# Fitting a nanobody to Putative Immunity protein 63

How do you cover a surface that mixes greasy side chains with polar groups and exposed backbone? Burying the greasy parts pays, but each buried polar group needs a partner to replace the water it loses. That is the problem posed by this patch of helices and loops on Putative Immunity protein 63 from Marinoscillum.

The target: MTIEEVQNEMRRMAQLIGAKSDQLPTVCRLQGGGRPNINISDDGLLSYEAYERGLQVFCYTFTDLEELMYHTFQHVVPAMASAHAMEMDPSGQDFHKHFLIKKIELMSRIKPEWGQRVEDEYNQAPY

The starting binder, a 114-residue nanobody: DVQLQESGGGLVQAGGSLRLSCAASGSIRYFNYMGWWRQAPGKEREFVARISNKGTTKLADSVKGRFTISIDSAENTLALQMNRLKPEDTAVYYCFAVATNLYWGQGTQVTVSS

Modelled complex:
């Protein structure tokens, strides 16, 4: 798994939902400041990580690119879905409905199976 | 996964005040929004207030001027200051957060006696 393979797949998926490059993690280019970074270890282990002031904020590991990409977009999509929900529901009463619907829709644009996966995860642990 | 825990509920006379708190298991600066909903017996859950990670607030019309929502970044908590409480404010109050998903607390009972 190369840096270019990860970057190309992530950019392809980002284009499907209209996500901009500053909404995505860096790839093997840790910047700190809490900005997520994807790392590829020498033995091919993938991680989704963030550091702030030299301290690890989080680190999730993956052996599969699809799972890494799913996790990545589960962190990208909520900001987009919440902005949409704010626009569609100025009262606030229906925010959660609009958020969930939009989150599922955006994930489905990337892969239909990912939209279903999001909906299934919601049904198992509903808010 | 985000876990939310409310505190500060209780019994108060009309006209009184309560302050609710919600502790979060993750750093709240990474949430898009946090807020409060409430549910009175026999009614649907009702939006009360929300605050963004940049401090922008929205309150329901029924609580404007009486309730204030705030974040304490040092304590990693969300707060709801409720003043001039009325019997119709009686409800279970739920903390919520918007991050990768929507997360809810277990709720805390607020009872306003006349």
């Amino acid at each position: 798994m190369t840096i270019e393979e990860v970057q190309n797949e992530m950019r392809r998926m980002a284009q499907l939902i209209g996500a901009k490059s500053d909404q995505l993690p860096t790839v093997c280019r840790l910047q700190g400041g809490g900005r997520p970074n994807i790392n590829i270890s020498d033995d091919g282990l993938l991680s989704y990580e963030a550091y702030e002031r030299g301290l690890q904020v989080f680190c999730y590991t993956f052996t599969d690119l699809e799972e890494l990409m799913y996790h990545t977009f589960q962190h990208v999509v909520p900001a987009m879905a919440s902005a949409h929900a704010m626009e569609m529901d100025p009262s606030g009463q229906d925010f959660h409905k609009h958020f969930l619907i939009k989150k599922i829709e955006l994930m489905s644009r990337i892969k239909p199976e990912w939209g279903q996966r999001v909906e299934d995860e919601y049904n198992q642990a509903p808010y | 996964d985000v876990q939310l825990q409310e505190s500060g509920g209780g019994l108060v006379q009309a006209g009184g005040s309560l302050r609710l708190s919600c502790a979060a298991s993750g750093s709240i600066r990474y949430f898009n929004y946090m807020g409060w909903w409430r549910q009175a017996p026999g009614k649907e859950r009702e939006f009360v207030a929300r605050i963004s990670n940049k401090g922008t607030t929205k309150l329901a019309d029924s609580v404007k001027g009486r309730f204030t929502i705030s974040i304490d970044s040092a304590e990693n908590t969300l707060a709801l200051q409720m003043n001039r409480l009325k019997p119709e404010d009686t409800a279970v109050y739920y903390c919520f957060a918007v991050a990768t998903n929507l997360y809810w607390g277990q709720g805390t009972q607020v009872t306003v006696s006349s």

All structures and binding outcomes here are computed, not measured. Numbering runs sequentially along each chain, not by an antibody scheme, and CDR1 to CDR3 are the nanobody's binding loops. Each variant is made from the best design so far, the reference, and its edits carry forward only if it ranks higher.

## Tyr33Phe and Thr100Tyr

Is predicted binding up, down or flat after Tyr33Phe and Thr100Tyr? Down. In CDR1, residue 33 still lies against target Ser82 and Met86. In CDR3, residue 100 keeps target Gln74 and His75, and its backbone still hydrogen-bonds to target Lys103. These unchanged contacts leave the drop unexplained.

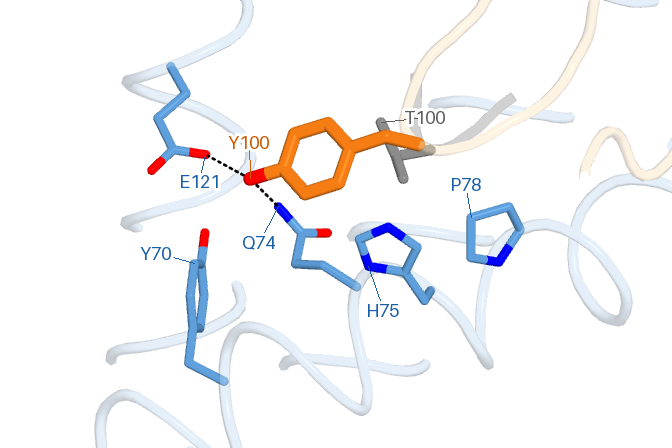
Thr100Tyr, old side chain gray and new orange, with target Gln74, His75 and Pro78 in blue. Dashes in these pictures mark polar contacts in a single prediction; a bond that most other predictions lack is treated as absent in the text.

## Asn32Tyr

Does Asn32Tyr at least equal the reference in predicted binding? Yes, it matches it. This CDR1 residue keeps target Ala79 and now reaches neighbouring Pro78, but the extra helix contact brings no clear gain.

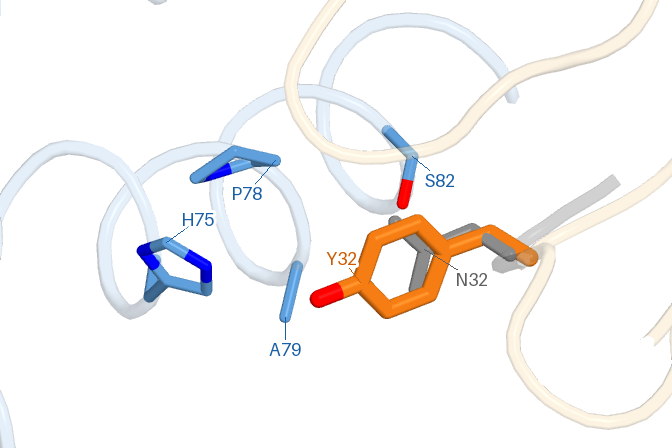
Asn32Tyr beside target Pro78 and Ala79.

## Tyr33Trp

Is Tyr33Trp predicted to bind better, worse or the same? The same. Tryptophan stays against target Met86 and hydrogen-bonds to Ser82. Losses in the binder's framework, including Phe47's backbone bond to target Gln93, may cancel any benefit.

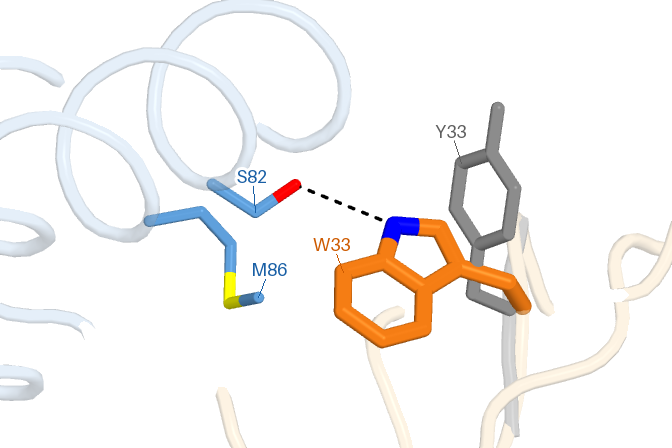
Tyr33Trp near target Ser82 and Met86, with the old binder laid onto the new pose.

## Tyr30Val and Phe96Arg

Do Tyr30Val and Phe96Arg make a better binder? No, a far poorer one is predicted. Binder Tyr30, in CDR1, rests on target Val57 in the reference, while Phe96, in CDR3, grazes target His96. The variant cannot be placed reliably, so its contacts are unknown.

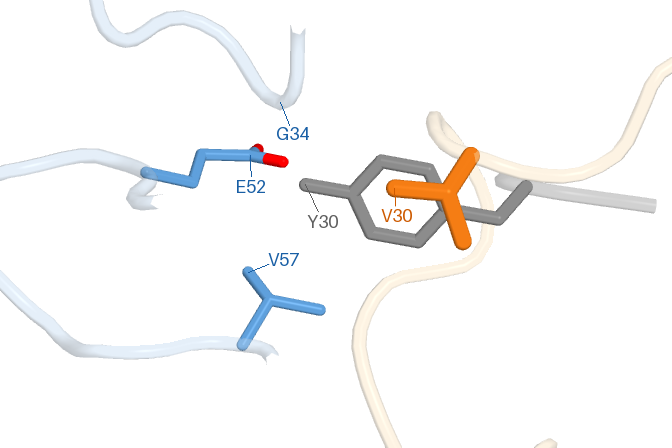
Tyr30Val with target Gly34, Glu52 and Val57.

## Tyr33Trp and Asn101Tyr

Which way does modelled binding move with Tyr33Trp and Asn101Tyr? Down. Residue 33 keeps target Ser82 but loses Met86. In CDR3, residue 101 trades its hydrogen bond to target Lys103 for glancing contact. Since Tyr33Trp alone is neutral, Asn101Tyr or the combination is the likely cause.

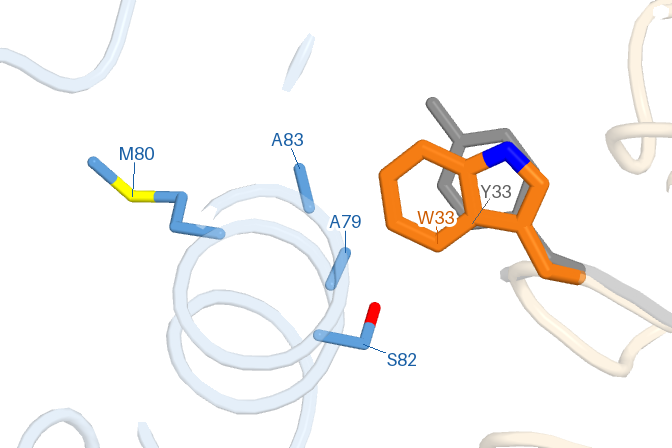
Tyr33Trp near target Ala79 and Ser82, with the old binder laid onto the new pose.

## Asn32Ser and Leu102His

Does the Asn32Ser, Leu102His variant hold the reference's predicted affinity? No, it falls short. Serine only skims target Ala79. In CDR3, His102 keeps target His96, Phe99 and Tyr127 and adds Phe95, which binder Val98 loses. A polar ring may suit this aromatic cluster poorly, though neither edit is isolated.

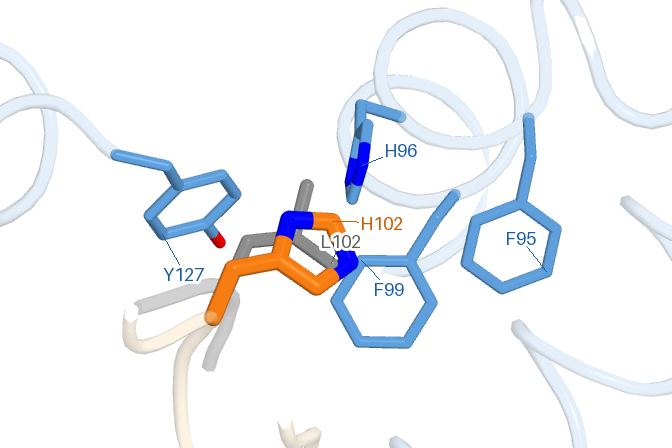
Leu102His among target Phe95, His96, Phe99 and Tyr127.

## Lys58Ile and Thr100Asn

Is computed binding better, worse or unchanged with Lys58Ile and Thr100Asn? Far worse. In the reference, CDR2's Lys58 hydrogen-bonds to the backbone of target Pro90, and Thr100 sits against target Gln74 and His75. No dependable arrangement emerges for the variant, and either edit could be responsible.

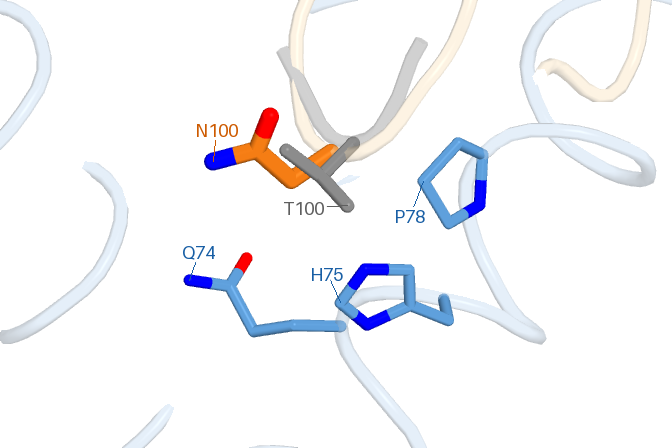
Thr100Asn with target Gln74, His75 and Pro78.

## Ala99Phe

Does Ala99Phe give a better binder than the reference? Yes, it is predicted to, and the edit is kept. The CDR3 alanine hardly reaches target Pro78 and Phe99, whereas the new ring settles against target His75. It probably buries helix surface that a methyl group cannot cover.

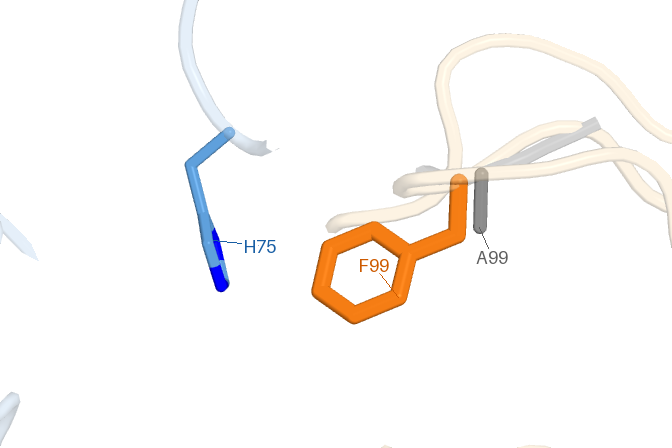
Ala99Phe beside target His75.

## Phe96Tyr

Is predicted binding up, down or flat after Phe96Tyr? Sharply down. Binder Phe96 leans on target Phe95 in this reference, but tyrosine finds no lasting contact, and binder Phe47 loses its backbone bond to target Gln93. There may be no room or partner for the added hydroxyl.

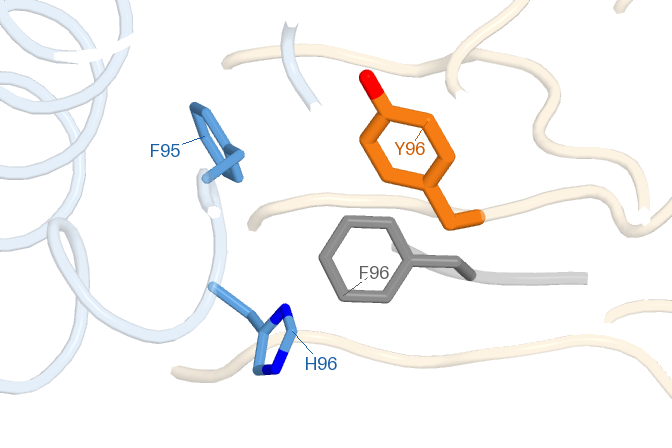
Phe96Tyr near target Phe95 and His96.

## Tyr30Phe and Tyr33Asn

Do Tyr30Phe and Tyr33Asn clear the reference's bar for predicted binding? Yes, they surpass it, and both carry forward. Residue 30 keeps target Gly34 but gives up Val57 and a hydrogen bond to Glu52. Residue 33 exchanges contact with target Met86 and Phe95 for a hydrogen bond to Ser82. A compact amide may suit that serine, but the credit belongs to the pair.

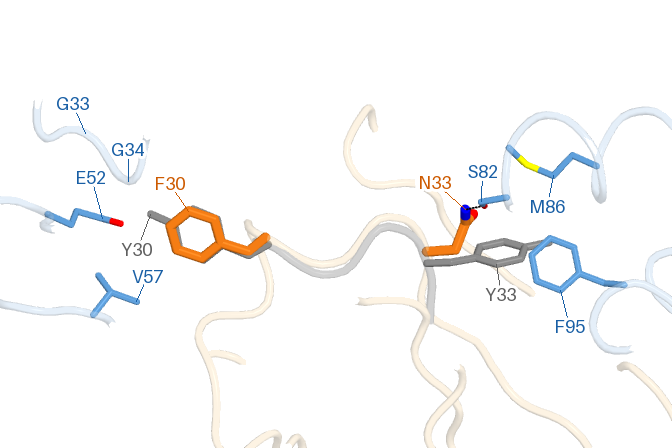
Tyr30Phe and Tyr33Asn with target Gly34, Glu52, Ser82 and Met86.

## Arg50Gln and Leu102Arg

Better, worse or the same: how is the Arg50Gln, Leu102Arg variant expected to bind? Far worse. In the reference, CDR2's Arg50 covers target Met86, and Leu102 meets target His96 and Phe99. The variant has no trustworthy placement, though burying a charge among those rings would plausibly be costly.

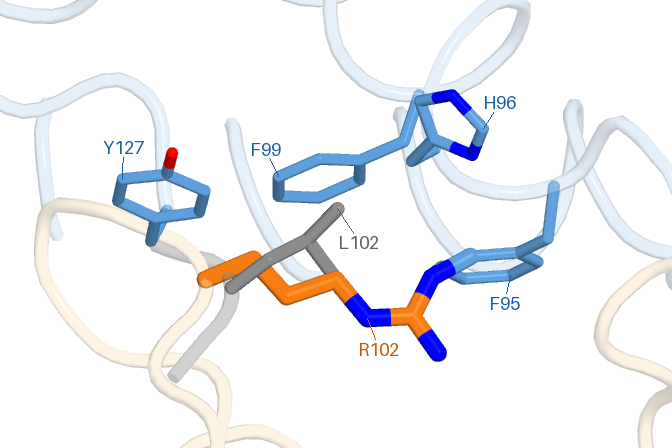
Leu102Arg with target Phe95, His96, Phe99 and Tyr127.

## Phe30Arg and Phe99Ala

Do Phe30Arg and Phe99Ala improve on the reference? No, predicted binding is poorer. Residue 30 lets go of target Gly34, and residue 99 of target His75. Binder Asn101 gains a hydrogen bond to target Lys103, apparently too little to replace two rings.

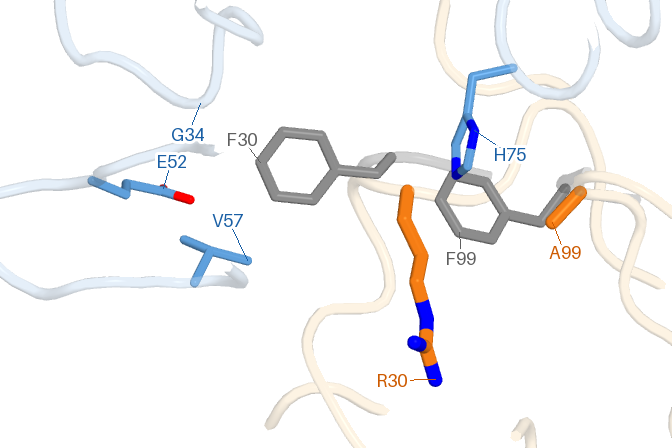
Phe30Arg and Phe99Ala with target Gly34, Glu52, Val57 and His75.

## Phe30Tyr and Val98Leu

Does modelled binding rise, fall or hold with Phe30Tyr and Val98Leu? It falls. Tyrosine regains target Val57 and the Glu52 hydrogen bond. In CDR3, leucine keeps target Phe95 and Phe99 and adds Ser82. These added contacts do not explain the decline.

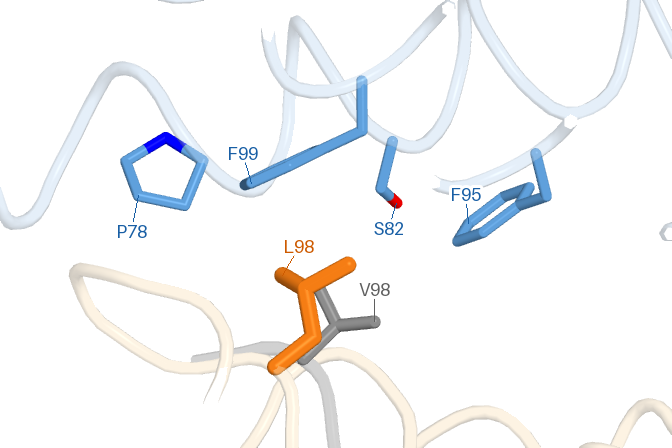
Val98Leu among target Ser82, Phe95 and Phe99.

## Asn32His and Leu102Phe

Is the Asn32His, Leu102Phe variant at least as good as the reference? Yes, it exceeds it in predicted binding and replaces it. His32 spans target Pro78 as well as Ala79, while Phe102 adds target Phe95 and Tyr127 to His96 and Phe99. Fuller coverage of the aromatic cluster may help, though the edits cannot be separated.

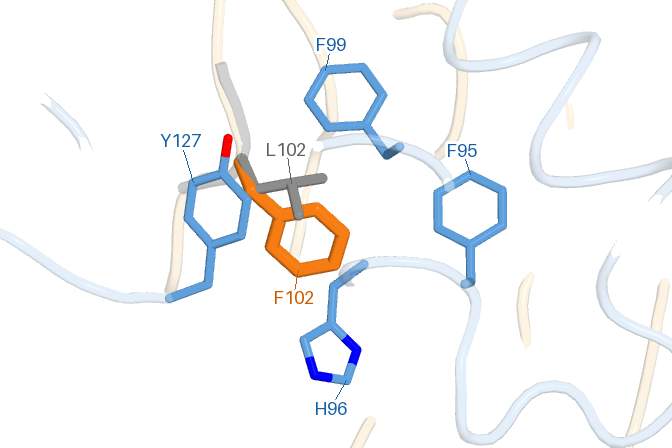
Leu102Phe among target Phe95, His96, Phe99 and Tyr127.

## Phe30His and Phe99Asn

Do Phe30His and Phe99Asn leave computed binding better, worse or the same? Far worse. The rings resting on target Gly34 and His75 give way to polar side chains that only brush the surface, and binder Thr100 also loses target His75. At least one of these positions seems to need nonpolar bulk.

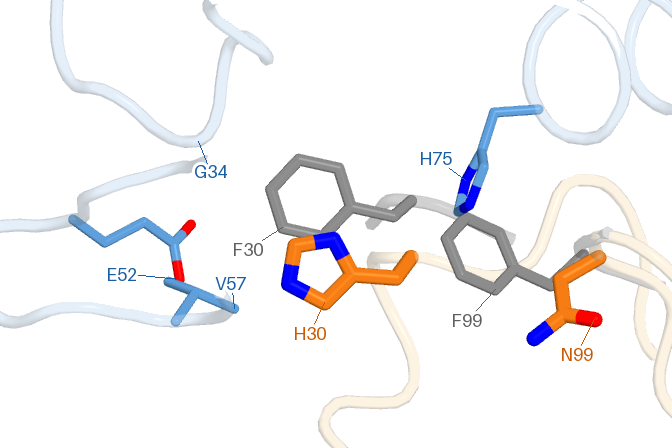
Phe30His and Phe99Asn with target Gly34, Glu52, Val57 and His75.

## His32Phe and Arg50Leu

Is the His32Phe, Arg50Leu version a better binder? No, it is predicted to be poorer. Phe32 adds target Ser82 to Pro78 and Ala79, but Leu50 cannot keep arginine's salt bridge to target Asp89, and binder Asn33 loses its bond to Ser82. The new packing may not repay those polar losses.

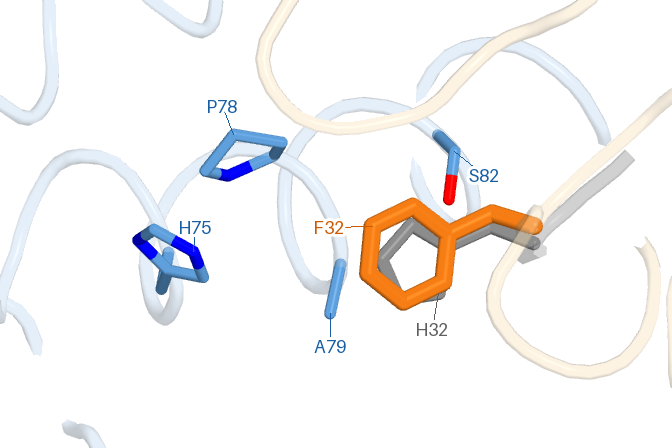
His32Phe near target Pro78, Ala79 and Ser82.

## Ser52Arg

Up, down or flat: where does Ser52Arg leave predicted binding? Flat. Either side chain at this CDR2 position touches target Met86, and the added charge finds no salt bridge. Serine stays.

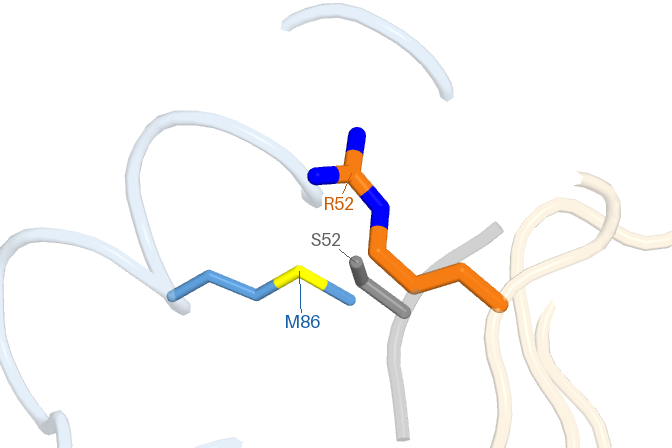
Ser52Arg beside target Met86.

## Lys58Leu and Phe102Pro

Do Lys58Leu and Phe102Pro meet the reference's standard? Yes, they beat it in predicted binding, and both are kept. Leu58 loses the hydrogen bond to target Pro90 and only skirts that loop. Pro102 keeps target His96, Phe99 and Tyr127 but releases Phe95. Nearby, binder Asn101 gains target Tyr127, and binder Trp104 gains target His96. Proline may stiffen CDR3 in a useful shape, but neither edit is tested alone.

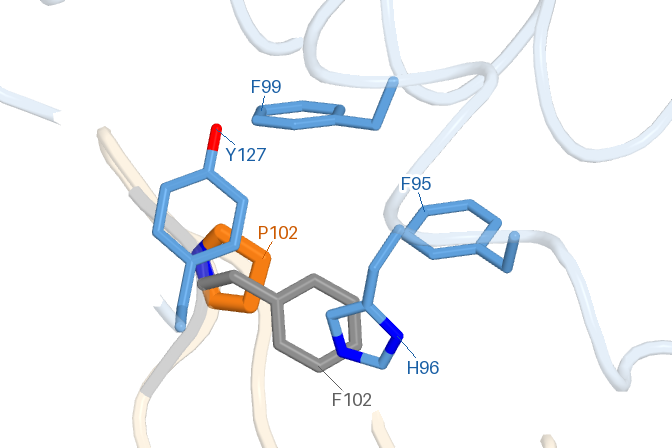
Phe102Pro among target Phe95, His96, Phe99 and Tyr127.

## The edits together

The best design carries Tyr30Phe, Asn32His, Tyr33Asn, Lys58Leu, Ala99Phe and Leu102Pro. It is predicted to bind far better than the start, with a confidently modelled interface.

Its sequence: DVQLQESGGGLVQAGGSLRLSCAASGSIRFFHNMGWWRQAPGKEREFVARISNKGTTLLADSVKGRFTISIDSAENTLALQMNRLKPEDTAVYYCFAVFTNPYWGQGTQVTVSS

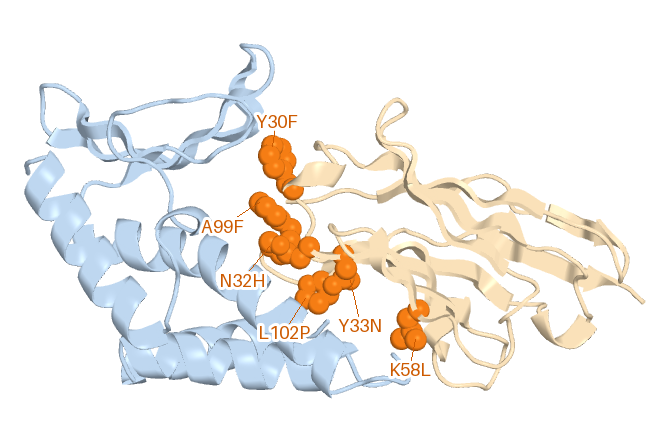
The whole final complex, target pale blue and binder pale orange, with side chains that differ from the start as orange spheres.

## What this target wants

The predictions favor nonpolar CDR3 side chains against the target's helices. Binder Val98 and Pro102 cover the cluster of target Phe95, His96, Phe99 and Tyr127. Binder Phe99, the only improvement traced to a single edit, covers target His75. In CDR1, the favored combination is Phe30 on target Gly34, His32 over target Pro78 and Ala79, and a small, polar Asn33 bonded to target Ser82.

Around these, binder Thr100 and Asn101 hydrogen-bond to target Lys103, and binder Arg50 engages target Met86. The framework contributes too, with Trp37, Arg45 and Phe47 holding the loop at target Gln93, and Trp104 meeting target His96.

The predictions disfavor tyrosine at binder position 96. With less certainty, because the edits come in pairs, they also argue against histidine or arginine at 102, removing the rings at 30 and 99, and replacing Arg50, Val98, Thr100 or Asn101. Extra contacts alone are a poor guide, since several variants touch more of the target with no gain in predicted binding.